Side-chain recognition between a minibinder and an M23 family metallopeptidase

Target, an M23 family metallopeptidase from Chryseobacterium: MPGYRSYIGDITIKDYDSQYVYDLPFGKGKAFWIHQGYNGTFSHQNENSLDFIMPEGTEVLASREGLVIDIVQNNNQSCPTRSCAPFGNYVSILHPDGTIAQYYHLEQNGVRVKLGDSVTKGQFIAYSGNTGWSSGPHLHFNVYISSATAEKNRVTLKTLFKTGHGDKVEFLEEKKSYSRGY

Starting minibinder: FTLEQLKKLMEEVKNSKIGESVEIKVPVSKGPPAGAKDVTLKATRVDDNKVEFRLTIEVKFKDGRPVIVDVTVEPPIDANLEEIYKIFDKYVN

Folding the sequences together gives this model.
Amino acid sequence: MPGYRSYIGDITIKDYDSQYVYDLPFGKGKAFWIHQGYNGTFSHQNENSLDFIMPEGTEVLASREGLVIDIVQNNNQSCPTRSCAPFGNYVSILHPDGTIAQYYHLEQNGVRVKLGDSVTKGQFIAYSGNTGWSSGPHLHFNVYISSATAEKNRVTLKTLFKTGHGDKVEFLEEKKSYSRGY
Amino acid sequence: FTLEQLKKLMEEVKNSKIGESVEIKVPVSKGPPAGAKDVTLKATRVDDNKVEFRLTIEVKFKDGRPVIVDVTVEPPIDANLEEIYKIFDKYVN
Repeated sequence: MPGYRSYIGDITIKDYDSQYVYDLPFGKGKAFWIHQGYNGTFSHQNENSLDFIMPEGTEVLASREGLVIDIVQNNNQSCPTRSCAPFGNYVSILHPDGTIAQYYHLEQNGVRVKLGDSVTKGQFIAYSGNTGWSSGPHLHFNVYISSATAEKNRVTLKTLFKTGHGDKVEFLEEKKSYSRGY
Repeated sequence: FTLEQLKKLMEEVKNSKIGESVEIKVPVSKGPPAGAKDVTLKATRVDDNKVEFRLTIEVKFKDGRPVIVDVTVEPPIDANLEEIYKIFDKYVN
């Protein structure tokens, strides 16, 4: 049977807070390498997504407050090809400005929030993993707005992050390590 | 909300003109992510072979700004409704 497309979010959002500063999605005292960043040539072409290299079972924190609007966590399969894309586990969090963050490749049954929960910035929400279309343990993170006409029904956004000891605000770059001292 | 209600909605939209919609209110029997009490499901005849189902939920954050969350599924007219039902069941039952 042919597949169908489904998507979630407010397709009318036009004015999101482009100056919002996100927390790094991992705990104080940790540092992780960005393997592939915004518009990365391997798999992030025309996509504003970040791959944080981290061991399976790393605690993932919410980068921004919001409402949990989607959870998939029962999958335990992975492979380095597109055929495993349906087996990726994730949490989606809707923000007050209508943007949505997705936290991908989570470990099986590793989500620690429920559909409909409110989460605070920095709240522990899941364990990282290696599920789905993945060649090694990492967190795939993006923020997007929903679109009825865009490819994949979403437009991914570059987002500012607090880094260092909380004294820097920047866009993250691929092939760099970022530490959270805050 | 039930699979039979979704089947009935598909039958009605199949008999509609392209561009026309059929809409039902879906009672929420458990707390959805948005806390909405009444949810709207609209089926639109997109073309001879395709339907759009749109489940609309209004989310209210503490600071009072509502955000509309649409769960949209765009199946072919002959799609297996059991899988589509599971998508909507997650939000309303």

The site on the target has two parts. One runs from Y4 to T12 and includes a short strand, which pairs with the binder's fourth strand through backbone hydrogen bonds. The other is a largely nonpolar surface around L67, I69, L94, P96 and L115. All structures and outcomes here are computed, and none is a laboratory measurement. Each variant is compared with the baseline, the best design up to that point. Substitutions are always in the binder.

1. P33R/A79V, when placed in the starting design, leaves predicted binding about where it was. In the binder's loops, P33 rests on target L67, whereas R33 only grazes that area, and V79 gains a contact with target Y4. Loss and gain may cancel, and neither substitution is kept.

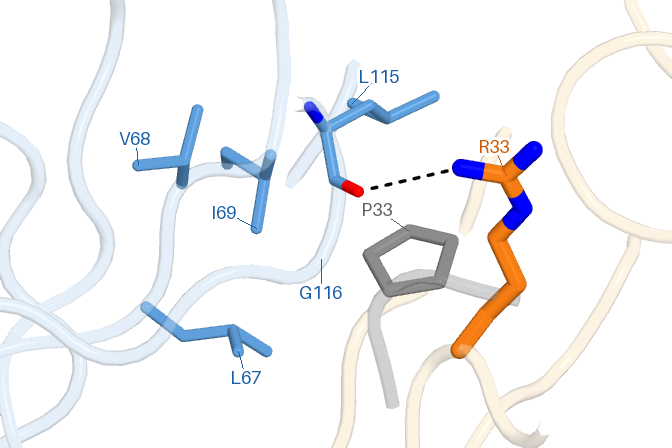
P33R near target L67, L115 and G116, with the old side chain in gray, the new in orange and target residues in blue. Only one of the repeated predictions is pictured each time, with dashes for its possible hydrogen bonds; a bond that most other predictions lack is treated as absent in the text.

2. With A34L/I68R, the binder is predicted to bind much more strongly. L34 reaches from its loop to target L115, where alanine made no steady contact. On the fourth strand, R68 trades the backbone hydrogen bond of I68 with target D10 for a salt bridge to the same residue. Either the added nonpolar contact or the charge pairing could account for the gain. This becomes the baseline.

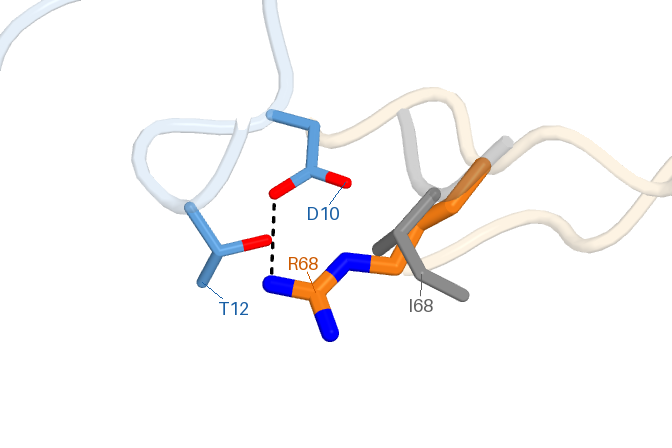
I68R beside target D10 and T12.

3. K62Y, compared with the baseline, produces roughly equivalent predicted binding. The loop lysine hardly reaches target S118, while tyrosine lies against E65, P96 and S118 and hydrogen-bonds to E65. Binder V67 meanwhile loses target L94. The new contacts bring no net benefit, and K62 stays.

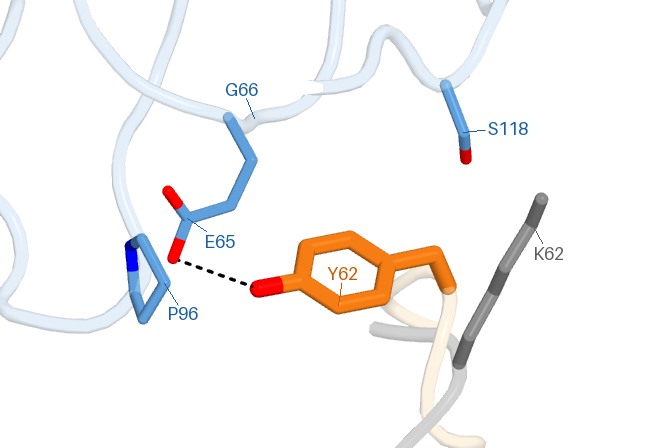
K62Y with target E65, P96 and S118.

4. L34V shifts predicted binding sharply for the worse. Leucine touches target L115, but the shorter valine holds no steady contact. Position 34 appears to need reach as well as nonpolar character, which suggests that leucine contributed to the gain in variant 2. L34 is retained.

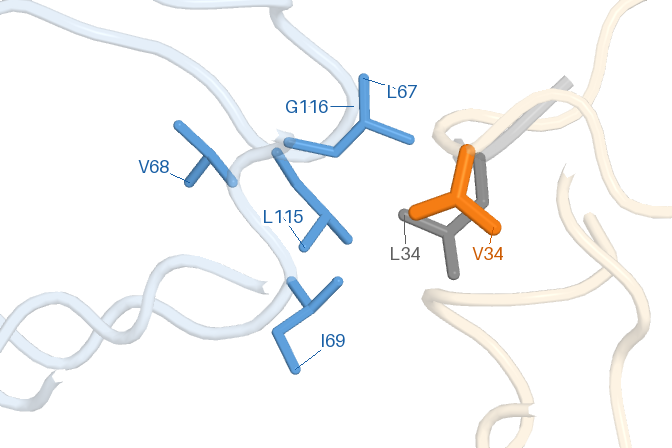
L34V near target L67, I69 and L115.

5. If the baseline is edited by P32A, it is expected to bind more strongly. Neither residue makes steady contact with the target, so the effect is probably indirect, perhaps through a less constrained loop. Binder F61, V67 and V69 gain contacts with target L67, P96 and L94, respectively. L34 loses target L115, so that particular pairing seems dispensable. P32A is carried forward.

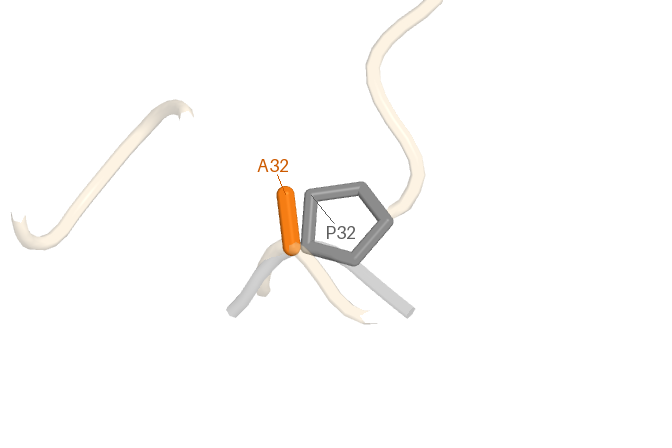
P32A, with no target residue close enough to be drawn.

6. E52R/V71I produces tighter predicted binding. R52, on the third strand, only brushes target Y7, while I71, on the fourth, lies against target I8 as valine did. The larger isoleucine may fit more snugly, or the charge reversal may help, but the contacts do not settle the cause. Both enter the baseline.

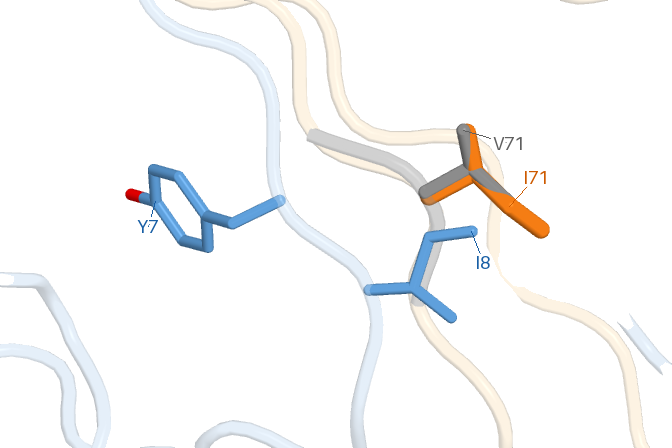
V71I beside target Y7 and I8.

7. F61M/V69L shifts modelled binding unfavorably. M61 touches the same target residues as the loop phenylalanine: G66, L67, L94, H95 and P96. On the fourth strand, L69 leaves target L94 for I8, G9 and I69, and binder R54 and T72 lose contacts with target Y7. A flexible chain may replace the flat ring poorly, or leucine may disturb the strand's fit. The baseline stands.

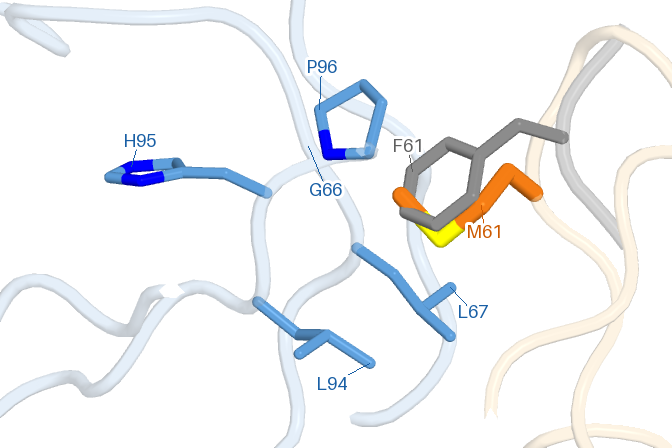
F61M against target G66, L67, L94, H95 and P96.

8. Edited by T72N/E74A, the binder is predicted to bind far less strongly. N72 preserves the strand pairing with target Y7 and adds a hydrogen bond to its backbone. E74, in the loop just beyond, forms a salt bridge and a backbone hydrogen bond with target R5 and a hydrogen bond with Y7, all of which alanine gives up. That loss is the likelier cause, though it is not isolated. Neither substitution is kept.

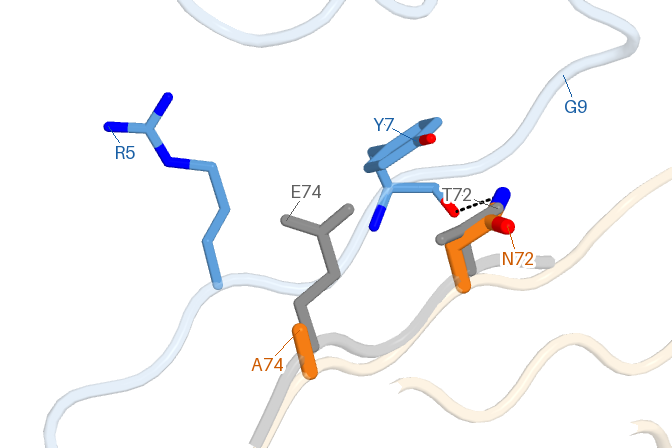
T72N/E74A with target R5, Y7 and G9.

9. T72M/E74Q produces much looser predicted binding. M72 keeps threonine's contacts with target Y7. Q74 keeps the backbone bond to target R5 but loses the salt bridge and the contacts with Y7. Since glutamine is nearly glutamate's size, charge seems to matter, although M72 may share the cost. The baseline is unchanged.

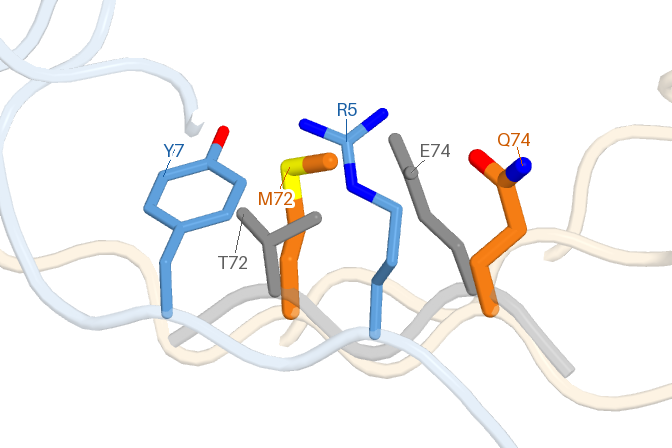
T72M/E74Q with target R5 and Y7.

10. P33D/D70Y moves predicted binding strongly in the unfavorable direction. D33 still touches target L115, as proline now does, but puts a charge beside a nonpolar side chain. Binder D70, on the fourth strand, sits near the like charge of target D10, yet hydrogen-bonds to the backbone of I11 and pairs with the binder's own K90. Tyrosine removes the like charge and covers target G9 to I11, but forfeits the side-chain hydrogen bond and cannot form a salt bridge. Either change could be responsible, and both are dropped.

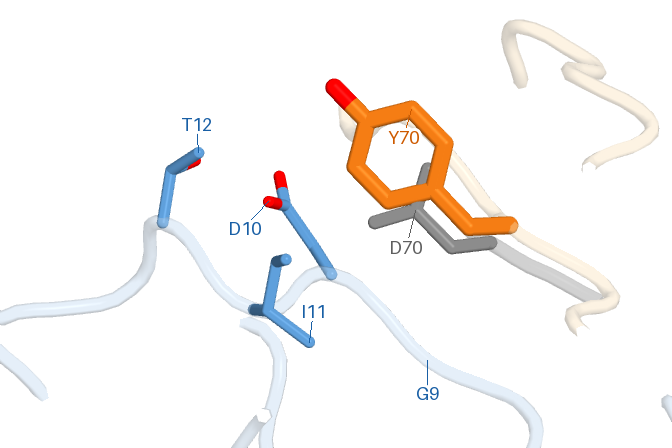
D70Y beside target G9, D10 and I11.

11. With R54H/V67F, the binder is expected to bind much less strongly. R54, on the third strand, hydrogen-bonds to target Y7 and lies against I11, whereas histidine reaches neither. On the fourth strand, F67 keeps target L94 but exchanges P96 for I13 and G98, and neighboring R68 loses its salt bridge. Lost reach and added bulk are both plausible causes. The baseline stands.

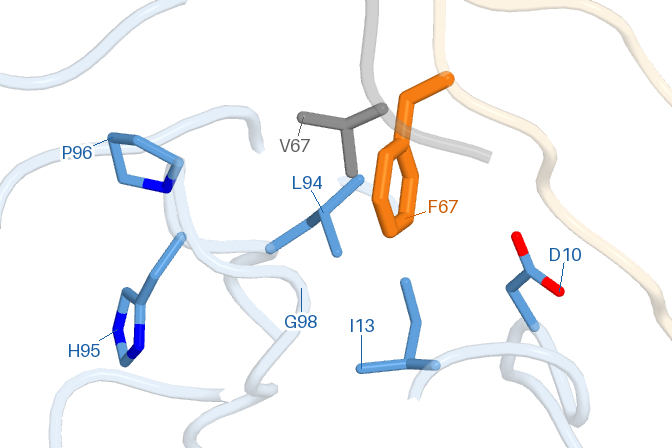
V67F among target I13, L94, P96 and G98.

12. N15K produces about equivalent predicted binding. This position in the first helix has no steady target contact with either side chain, which fits the outcome. N15 stays.

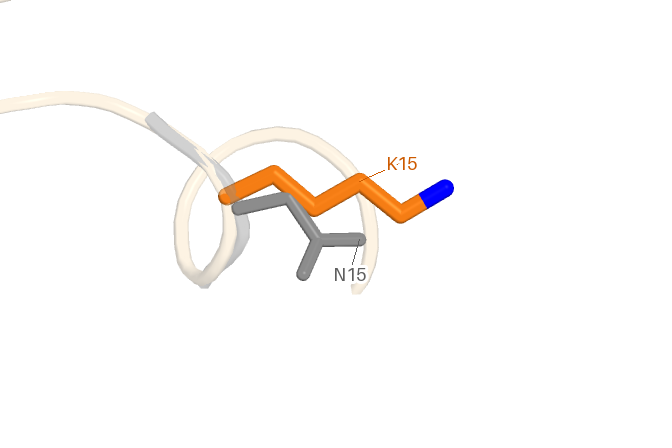
N15K, with no target residue near enough to be shown.

13. Y91S shifts predicted binding heavily for the worse. From the second helix, tyrosine rests on target L115 and hydrogen-bonds to the backbone of I69. Serine also has a hydroxyl, but loses that bond and scarcely meets L115. The ring probably supplies both a packing surface and the length to deliver the hydroxyl. Y91 is retained.

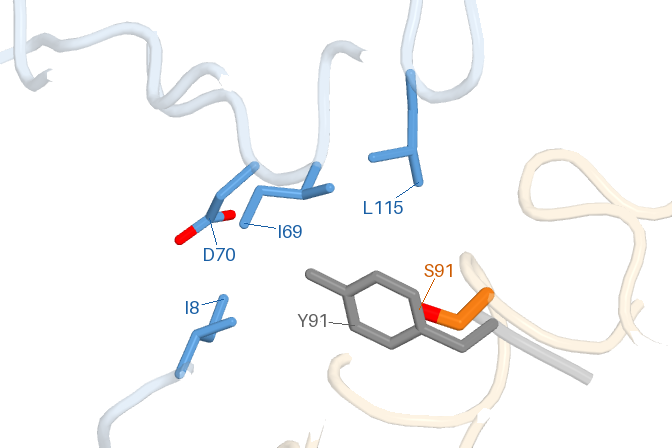
Y91S near target I69 and L115.

14. If edited by F61P/E74L, the binder is predicted to bind far less strongly. P61 loses phenylalanine's whole footprint around target L67, L94 and P96, and L74 holds neither R5 nor Y7. Both parts of the site lose contacts at once, so the cost cannot be apportioned. Neither substitution is kept.

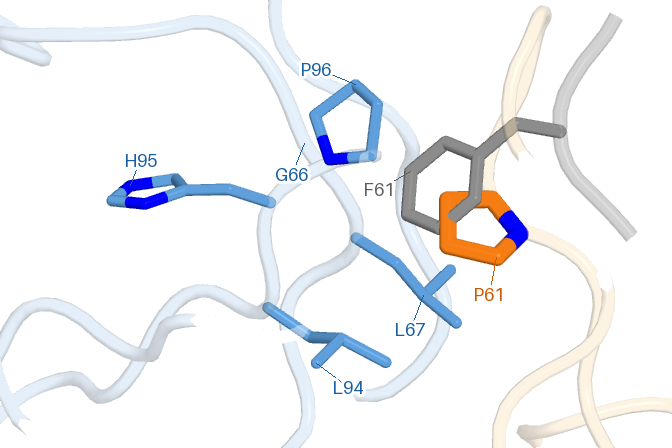
F61P with target G66, L67, L94, H95 and P96.

15. V69Y produces looser predicted binding. Like leucine in variant 7, tyrosine abandons target L94, here for I8, I11 and I69, and binder R54 again loses its hydrogen bond to target Y7. A larger side chain seems to displace useful contacts even as it makes its own. V69 stays.

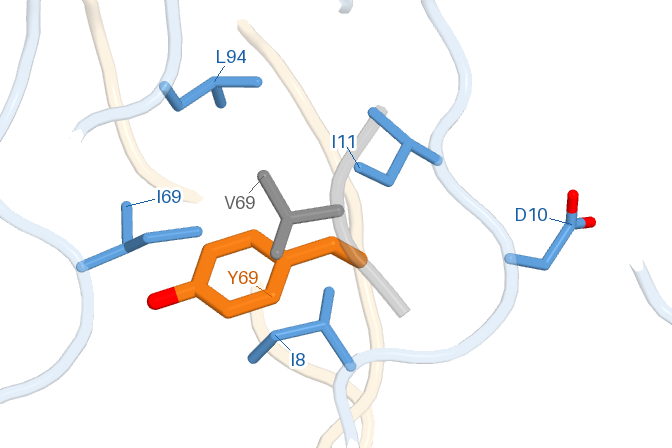
V69Y among target I8, I11, I69 and L94.

16. D70Y/E83K shifts modelled binding very unfavorably. Position 83, in the second helix, only skims target Y4 with either charge. Y70 again loses the hydrogen bond to the backbone of target I11, and binder R68 loses its salt bridge with D10. The parallel with variant 10 points to D70Y, although it is never tested alone. Both substitutions are dropped.

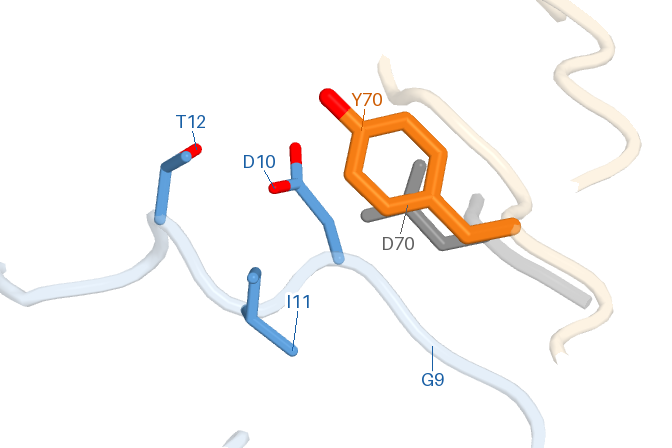
D70Y with target G9, D10, I11 and T12.

The best design overall is variant 6, which carries P32A/A34L/E52R/I68R/V71I and is predicted to bind much more strongly than the starting minibinder, with a confidently modelled interface.

Final minibinder: FTLEQLKKLMEEVKNSKIGESVEIKVPVSKGAPLGAKDVTLKATRVDDNKVRFRLTIEVKFKDGRPVRVDITVEPPIDANLEEIYKIFDKYVN

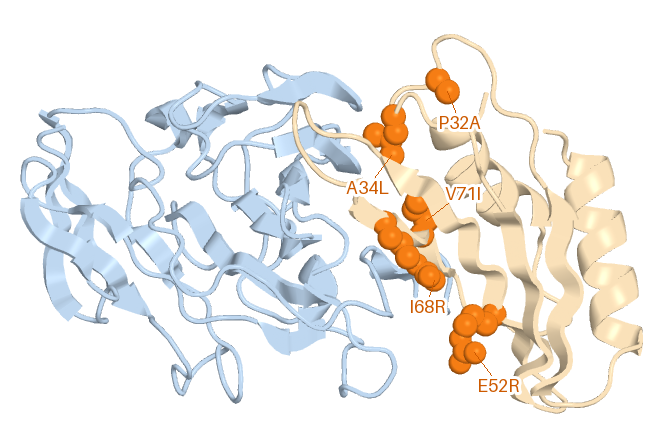
The final complex, with the target in pale blue, the binder in pale orange and the side chains that differ from the start as orange spheres.

For this target, the predictions favor a paired strand supported by well-placed polar side chains: glutamate at binder position 74 for target R5 and Y7, arginine at 68 for D10, aspartate at 70 for the I11 backbone, and arginine at 54 for Y7 and I11. Isoleucine at 71 is well accommodated against target I8. These preferences are all inferred from paired substitutions.

On the nonpolar surface, single substitutions support leucine at binder position 34, a compact valine at 69 against target L94, and tyrosine at 91, spanning L115 and the I69 backbone. Alanine is favored over proline at 32, apparently indirectly. Phenylalanine at 61 and valine at 67 are also worth keeping, on less direct evidence. The predictions argue against shortening the side chains at 34, 54 or 91, adding bulk at 67, 69 or 70, and removing the charge at 74.